Designing a minibinder against a host attachment protein

The target was the host attachment protein of a Gammaproteobacteria bacterium, possibly just one domain of it.

Target sequence: MSGYTIFVADTRHATVFELTQPGAPPRALETLENPFTARHDRDLGADAPGSVVMRTGRDGGGAGSRRTSFQARRSHKQHAVEQFARQLAERITLAARDNHGKGLVLVAAPRFLAEVRSHLPKSAQQHIVREVPRDLAGLPAAALQHRLAEALQPMND

Starting binder: SARLDYVFRQYMGGYPLDEEEFEEGKAIFAAALREAGIDPARVTLDEFLRHLDRVHRAYVRLERAAQ

Predicted structure:
Amino acid sequence: MSGYTIFVADTRHATVFELTQPGAPPRALETLENPFTARHDRDLGADAPGSVVMRTGRDGGGAGSRRTSFQARRSHKQHAVEQFARQLAERITLAARDNHGKGLVLVAAPRFLAEVRSHLPKSAQQHIVREVPRDLAGLPAAALQHRLAEALQPMND
Amino acid sequence: SARLDYVFRQYMGGYPLDEEEFEEGKAIFAAALREAGIDPARVTLDEFLRHLDRVHRAYVRLERAAQ
Repeated sequence: MSGYTIFVADTRHATVFELTQPGAPPRALETLENPFTARHDRDLGADAPGSVVMRTGRDGGGAGSRRTSFQARRSHKQHAVEQFARQLAERITLAARDNHGKGLVLVAAPRFLAEVRSHLPKSAQQHIVREVPRDLAGLPAAALQHRLAEALQPMND
Repeated sequence: SARLDYVFRQYMGGYPLDEEEFEEGKAIFAAALREAGIDPARVTLDEFLRHLDRVHRAYVRLERAAQ
């Protein structure tokens, strides 16, 4: 059997597609969400917003507190992205074991692509037939189909 | 420079950065490019992507060292 299993990701979401041949419509099989950013979307379960509350704890009162709070936010963001990259690499590794003759394709902006790849064992990397270092995660289906067709053409690059 | 800004934005696509984080990250990215033999003032996206793994490894190492 031939075809592709395609991971289209950014730092918050990844969608796994099946593609039977270049130029065909990709079929979405699964969506993964970064659980470390889910609370960010709705302020989930966070207490009712009150501007008074923001003067305590983590988010910055005075100048010294502001610097500590900045470093904590930066570290948290980096950790959340790194954790999702590991989660995605585990899913890619499972797909590599069960690839059924399909080539694996990774699609993500360059930094996130490199982060995910850094967590892949060499055995999984051997199944990756193409890397597309572009953030295509937000594209509508037709635009994604077009971009994947371009990326998977027999290559002169 | 405008070239460095553009290439760094492509590298970090999707990462949630405020202005201060952007400037810090850009400085680290410029240093990572120089370690890979790429002039940050003249970098193109294509040149950067040809060296993506090297630049990324340097970026991560330098970022950790800056903390």

All structures and outcomes here were predicted rather than measured, and real binding may differ.

The first trial combined M12D, G13I and H56E, and predicted affinity fell sharply. The binder's Met12 had rested against the target's Arg111, its Gly13 had grazed Ala109 and Asp135, and its His56 had packed on Ala114. The variant could not be placed reliably, perhaps because it traded packing for charge and crowded a tight loop. The starting design remained the running best.

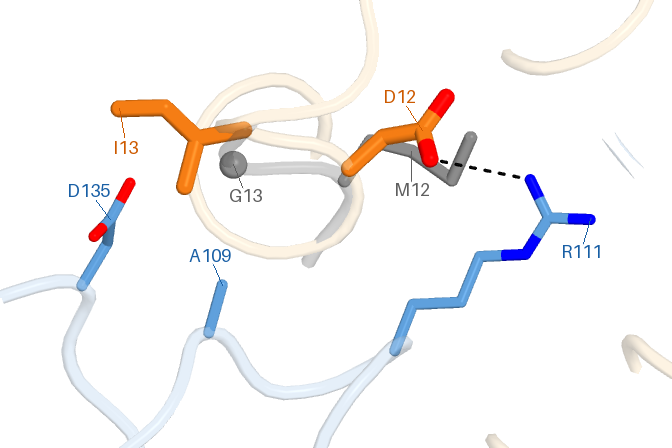
M12D and G13I, with old side chains in gray, new ones in orange and the target's Ala109, Arg111 and Asp135 in blue. In every panel, a dashed line is a polar contact in that particular model; the text follows the consensus of the predictions, so the two can differ.

With D18E and V60E made, binding was expected to be better. In the binder's loop, Asp18 had only brushed the target, whereas the longer Glu18 packed on the target's Phe70 and formed a salt bridge with Lys77. That reach may explain the gain, although the binder's Pro16, Glu21 and Glu24 lost polar contacts and its new Glu60 sat near the target's like-charged Glu115. Both substitutions were carried forward.

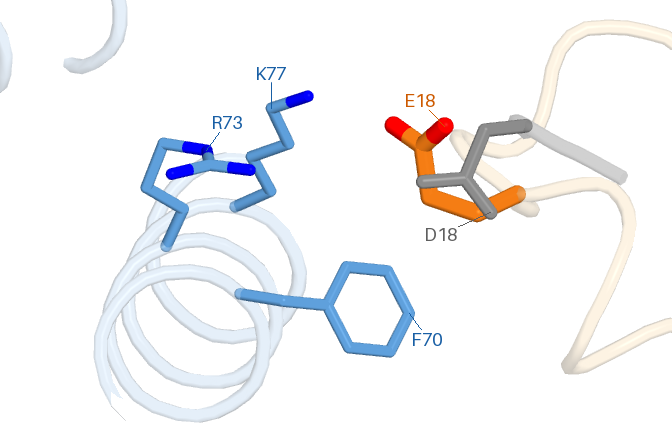
D18E beside the target's Phe70, Arg73 and Lys77.

Together, L52A, Y59G and E60L greatly weakened predicted binding. On the binder's third helix, Leu52 had packed on the target's Pro110 and Tyr59 on its Arg111. None of the replacements held a steady contact, the binder shifted, and its loop let go of the target's Thr11. Removing the repulsion at position 60 apparently could not make up for the missing bulk.

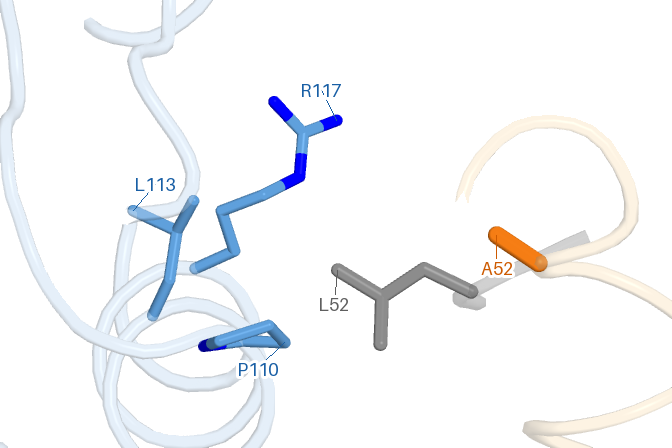
L52A with the target's Pro110, Leu113 and Arg117.

In silico, the G13A and E60V variant's affinity dropped far below that of the running best. No dependable pose emerged. Since the starting binder had docked with Val60, suspicion fell on Ala13. Glycine allows backbone shapes that other residues resist, and even a methyl group may have been too much beside the target's Ala109.

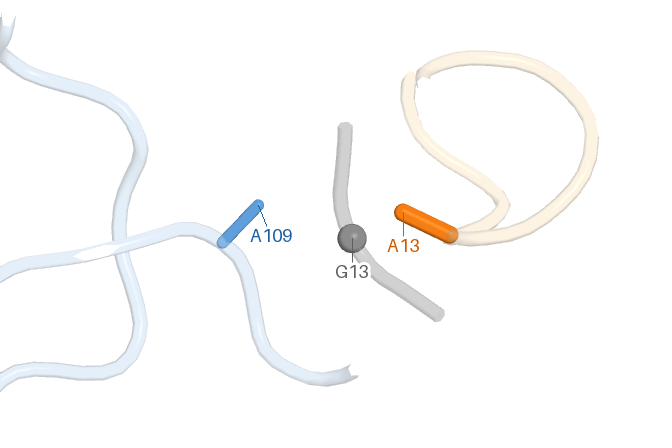
G13A next to the target's Ala109.

With E20R and F48H, modelled affinity increased. The binder's Arg20 lay on the target's Phe70, as Glu20 had, and His48 took over the packing on the target's Pro110. Arginine can stack favorably on an aromatic ring, though neither substitution was tested alone. The binder's Pro16 and Glu21 recovered their bonds to the target's Lys77, which Glu18 gave up, and Glu24 paired again with the target's Arg74. This became the running best.

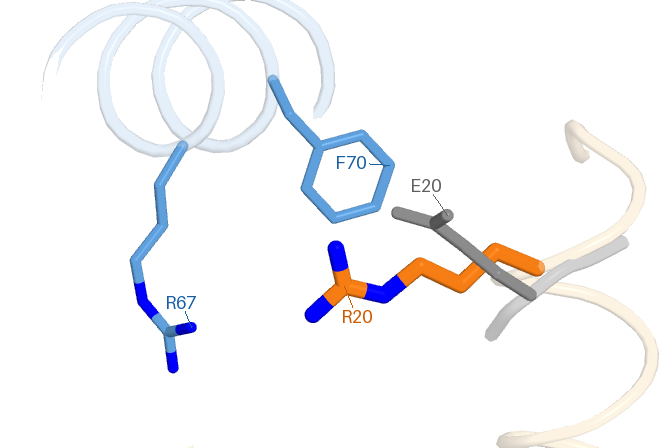
E20R near the target's Arg67 and Phe70.

When G13A, E18D and R20E were made, binding was expected to be much poorer. The binder's Glu18 had been pairing with the target's Arg73 and, like Arg20, touching its Phe70. Now there was no credible pose. Asp18 and Glu20 had both docked in the starting design, so the loss of Gly13 was again the likeliest cause.

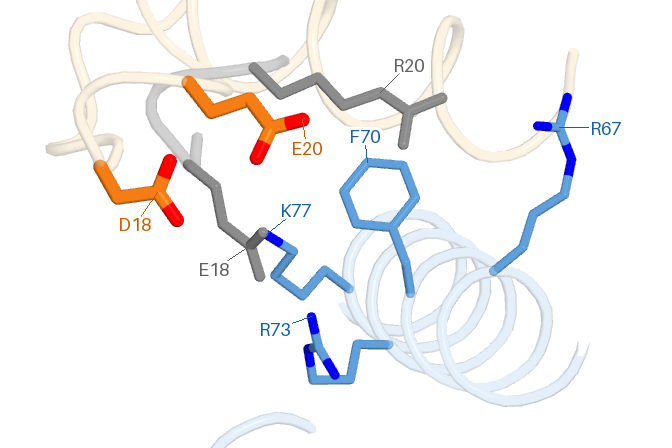
E18D and R20E, overlaid on the earlier pose, with the target's Arg67, Phe70, Arg73 and Lys77.

The set Y11R, L45M and L49M weakened predicted binding severely. At the binder's position 11, arginine kept the backbone hydrogen bond to the target's Arg111 but lost tyrosine's packing against that residue. The methionines added contacts with the target's Pro110 and Arg134, yet the binder's loop left Thr11 and moved its hydrogen bond from Lys77 to Gln78. Extra contacts on the third helix seemed a poor trade for a well-seated loop.

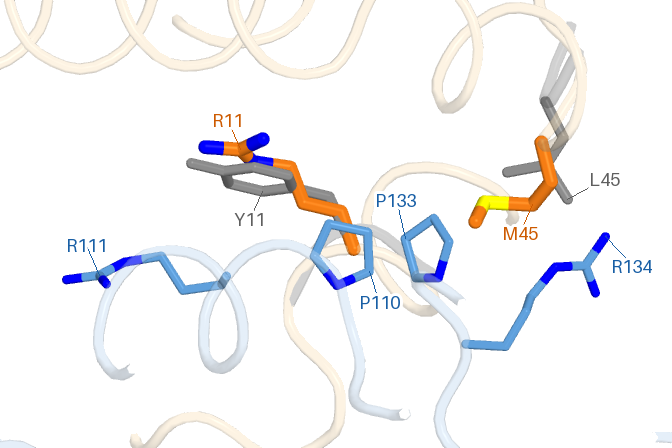
Y11R and L45M among the target's Pro110, Arg111, Pro133 and Arg134.

The computed affinity of the Y11F, M12D and L52V variant declined steeply. The binder's Tyr11, Met12 and Leu52 had covered the target's Pro110, Arg111 and Pro133, and the variant found no convincing placement. Phenylalanine kept the ring, so shortening the other two side chains may have mattered more, but their effects could not be separated.

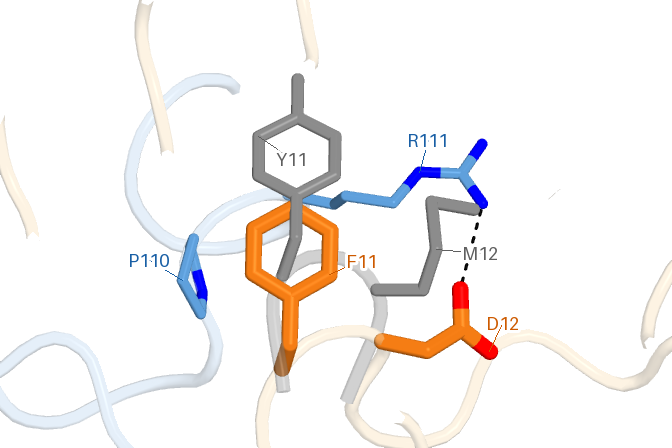
Y11F and M12D by the target's Pro110 and Arg111.

In the event of Y11I, L45H and Q67N, a large loss of affinity was predicted. The binder's Ile11 kept the backbone bond but packed only on the target's Pro110, while His45 lost leucine's contact with the target's Arg134 and the terminal Asn67 held nothing. The pose moved and the loop slipped as it had with Arg11, suggesting that tyrosine's ring helped hold it in place.

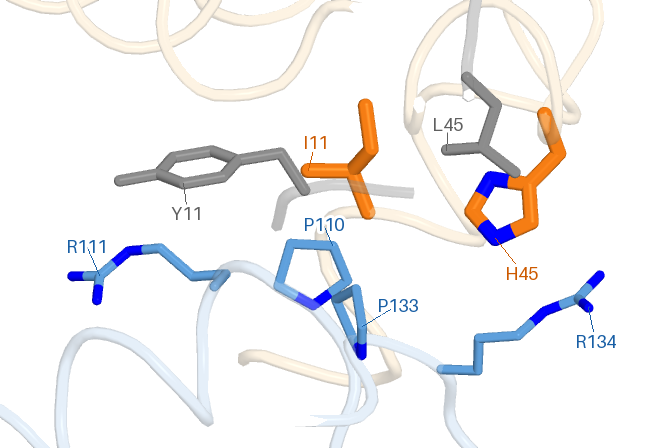
Y11I and L45H with the target's Pro110, Arg111, Pro133 and Arg134.

With L52F and H56N, binding was likely to be far poorer, according to the prediction. The binder's Phe52 kept leucine's contact with the target's Pro110 and exchanged Pro133 for Leu113 and Ala114. Asn56, however, only skimmed the target's Ala114, where histidine had packed. The binder's Glu63 gained a salt bridge and its Glu18 lost a packing contact, leaving the size of the drop only partly explained.

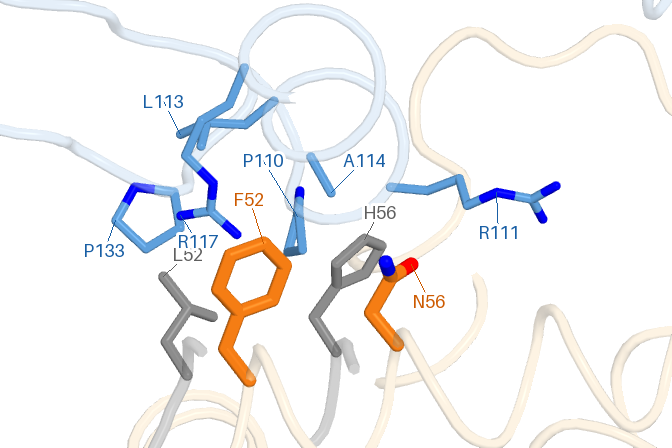
L52F and H56N facing the target's Pro110, Arg111, Leu113, Ala114 and Pro133.

The combination of P16D, H48F and L52F improved predicted binding. The binder's Asp16 preserved proline's packing and backbone bond with the target's Lys77 and added a salt bridge to its Arg12, a good match for this basic patch. Phe48, Phe52 and now Leu49 gathered on the target's Pro110, with Phe52 also reaching Ala114. Phe52 was thus acceptable here, hinting that Asn56 had been the earlier problem. All three substitutions entered the running best.

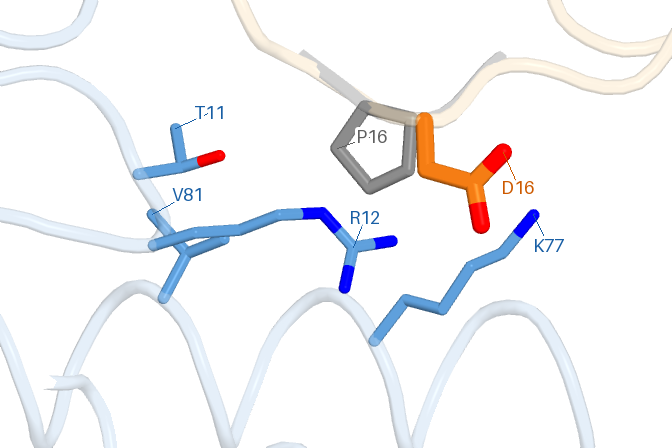
P16D among the target's Thr11, Arg12, Lys77 and Val81.

In silico, the L49A and E60P variant fell far short of the running best in affinity. The binder's Leu49 had bridged the target's Pro110 and Pro133, a span probably beyond alanine, and proline at position 60 may have disrupted the third helix. Either could explain why no reliable complex was found.

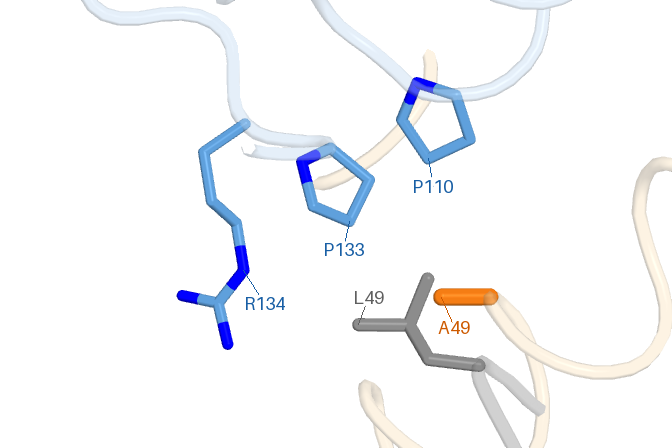
L49A, overlaid on the earlier pose, near the target's Pro110, Pro133 and Arg134.

With Y11H, G13E and L49I, expected affinity decreased markedly. The binder's His11 retained tyrosine's contacts, but Glu13 pressed against the target's Ala109 and like-charged Asp135, and Ile49 slid from the target's Pro110 toward Arg134. The binder's Asp46 gained a salt bridge there, while its second helix lost those to Arg74 and Lys77. Repulsion and altered packing may both have contributed.

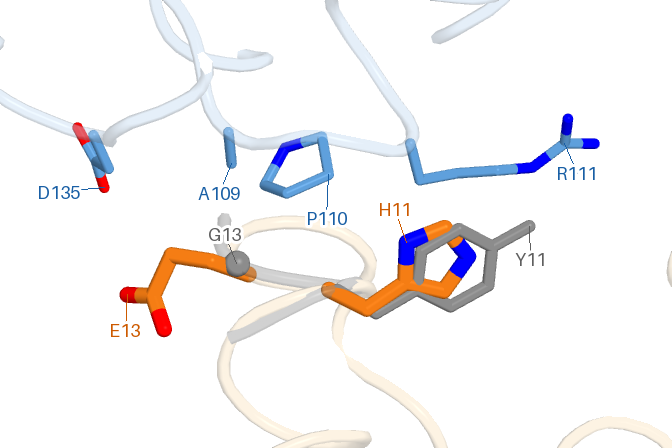
Y11H and G13E beside the target's Ala109, Pro110, Arg111 and Asp135.

If Y11L, Y15Q and D53R were made, binding was predicted to be much worse. The binder's Tyr15 had nestled among the target's Thr11, Val81, Arg111 and Phe112, a site that glutamine would probably fill poorly. The ring at position 11 went too, and Arg53 reversed a charge that had paired with the target's Arg117. No pose could be trusted.

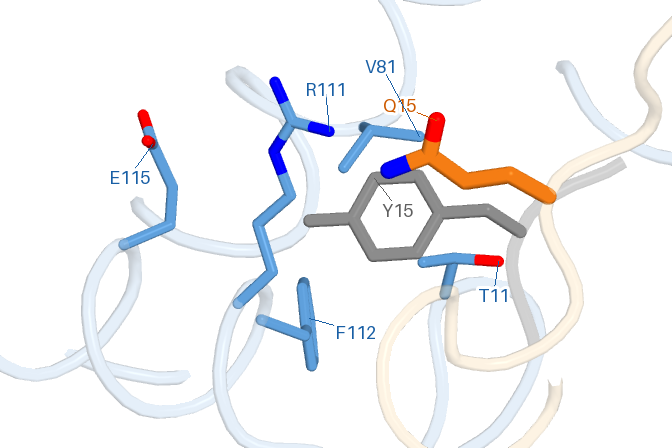
Y15Q with the target's Thr11, Val81, Arg111, Phe112 and Glu115.

The substitutions G14W, E21Q and F52I substantially weakened modelled binding. The binder's Trp14 lost glycine's backbone bond to the target's Thr11, and neighboring Tyr15 lost much of its packing, as though the bulky ring had unseated the loop. Gln21 still touched the target's Phe70 and Arg74 but lacked the charge to pair with Lys77, and Ile52 swapped the target's Ala114 for Pro133.

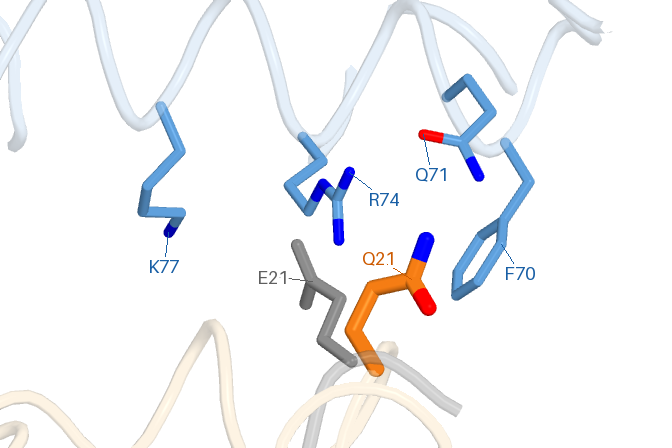
E21Q by the target's Phe70, Gln71, Arg74 and Lys77.

For the Y11E and L17I variant, computed affinity lay far below the running best. The binder's Glu11 kept its hold on the target's Arg111 and added a salt bridge, but stopped packing on Pro110. The binder's Glu63 lost its own bridge to Arg111, Ile17 lost a faint contact, and the second helix left the target's Phe70. One salt bridge had seemingly just displaced another, at the cost of packing.

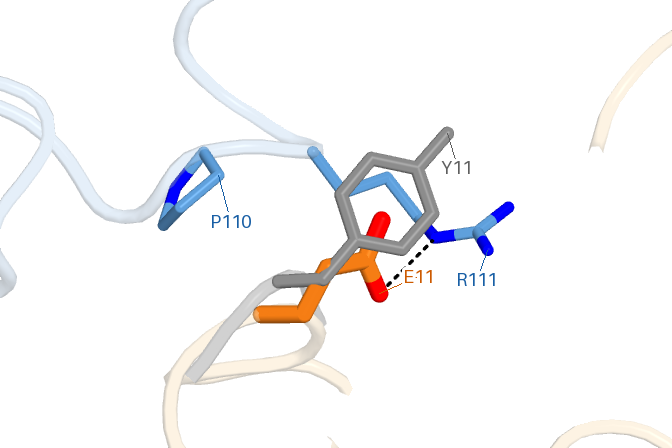
Y11E against the target's Pro110 and Arg111.

In the event of Y11Q, L45G and F52K, predicted affinity plunged. The binder lost two rings that had packed on the target's Pro110, and Lys52 brought positive charge to a nonpolar spot flanked by the target's arginines. Gly45 cost little direct contact but may have loosened the helix. The variant had no well-defined pose.

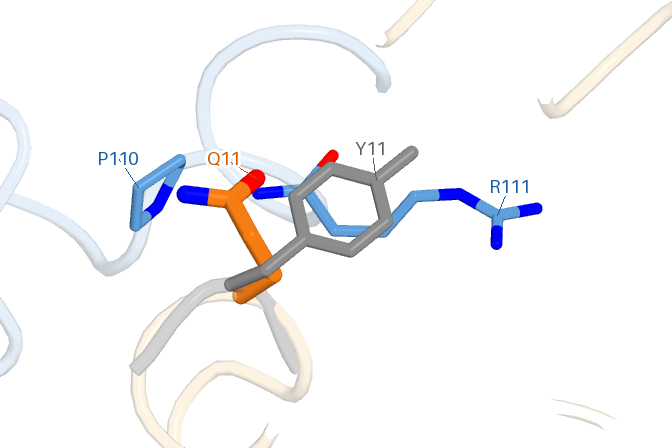
Y11Q, overlaid on the earlier pose, with the target's Pro110 and Arg111.

With E18D, R20E and F52L, all returns to starting residues, binding was expected to be much poorer. The shorter Asp18 lost the salt bridge to the target's Arg73, Glu20 still lay on its Phe70, and Leu52 touched its Pro133 instead of Ala114. These modest changes did not fully explain the drop, but the result supported Glu18, Arg20 and Phe52 as a group.

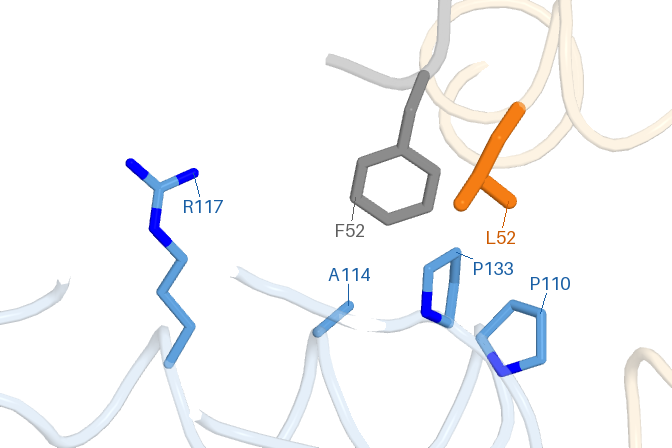
F52L among the target's Pro110, Ala114, Arg117 and Pro133.

The pair E21S and D53R greatly weakened predicted binding. The binder's Glu21 had packed on the target's Phe70 and Arg74 and paired with Lys77, while Asp53 had paired with the target's Arg117. Neither replacement made a steady contact. The binder shifted and, despite some new contacts, lost Tyr11's backbone bond to the target's Arg111, suggesting that the acids had helped fix its orientation.

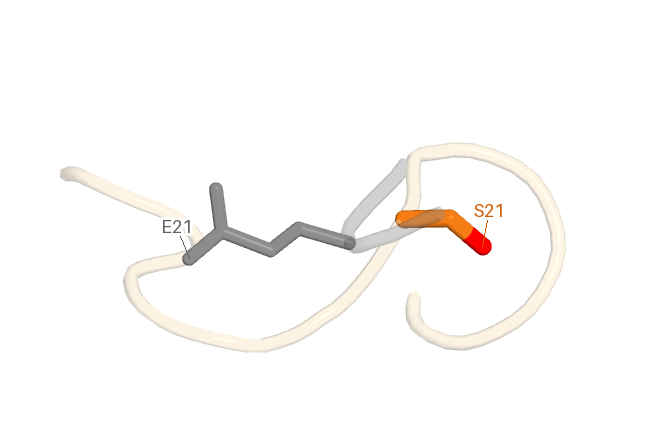
E21S, with the old binder overlaid on the new pose and no target residue near enough to draw.

The best design overall carried P16D, D18E, E20R, L52F and V60E, with position 48 back at phenylalanine. It was predicted to bind far better than the start, through a confidently modelled interface.

Final binder: SARLDYVFRQYMGGYDLEEREFEEGKAIFAAALREAGIDPARVTLDEFLRHFDRVHRAYERLERAAQ

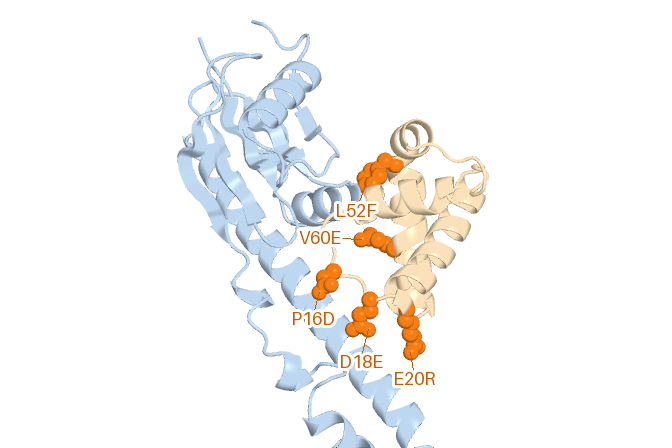
The final complex, with the target in pale blue, the binder in pale orange and side chains that differ from the start as orange spheres.

So what did this target want? Substitutions always came in groups, so the lessons for single positions are inferences. The predictions favored a core of large side chains around the target's Pro110 and Arg111: the binder's Tyr11, Met12, Leu49, Phe52 and Tyr59, with a ring at 48 and His56 against the target's Ala114. In the loop, they favored glycines at 13 and 14, and Tyr15 against the target's Thr11, Val81 and Phe112.

Around that core, the predictions favored acids long enough to reach the target's basic residues: the binder's Asp16 for Arg12, Glu18 for Arg73, Glu21 for Lys77, Glu24 for Arg74, Asp53 for Arg117 and Glu63 for Arg111. The binder's Arg20 suited the target's Phe70, while its Glu60 was tolerated near the target's Glu115 without a clear benefit of its own. The predictions argued against shrinking or charging the core, adding side chains to the loop glycines, removing the paired acids, or placing proline or glycine in the third helix.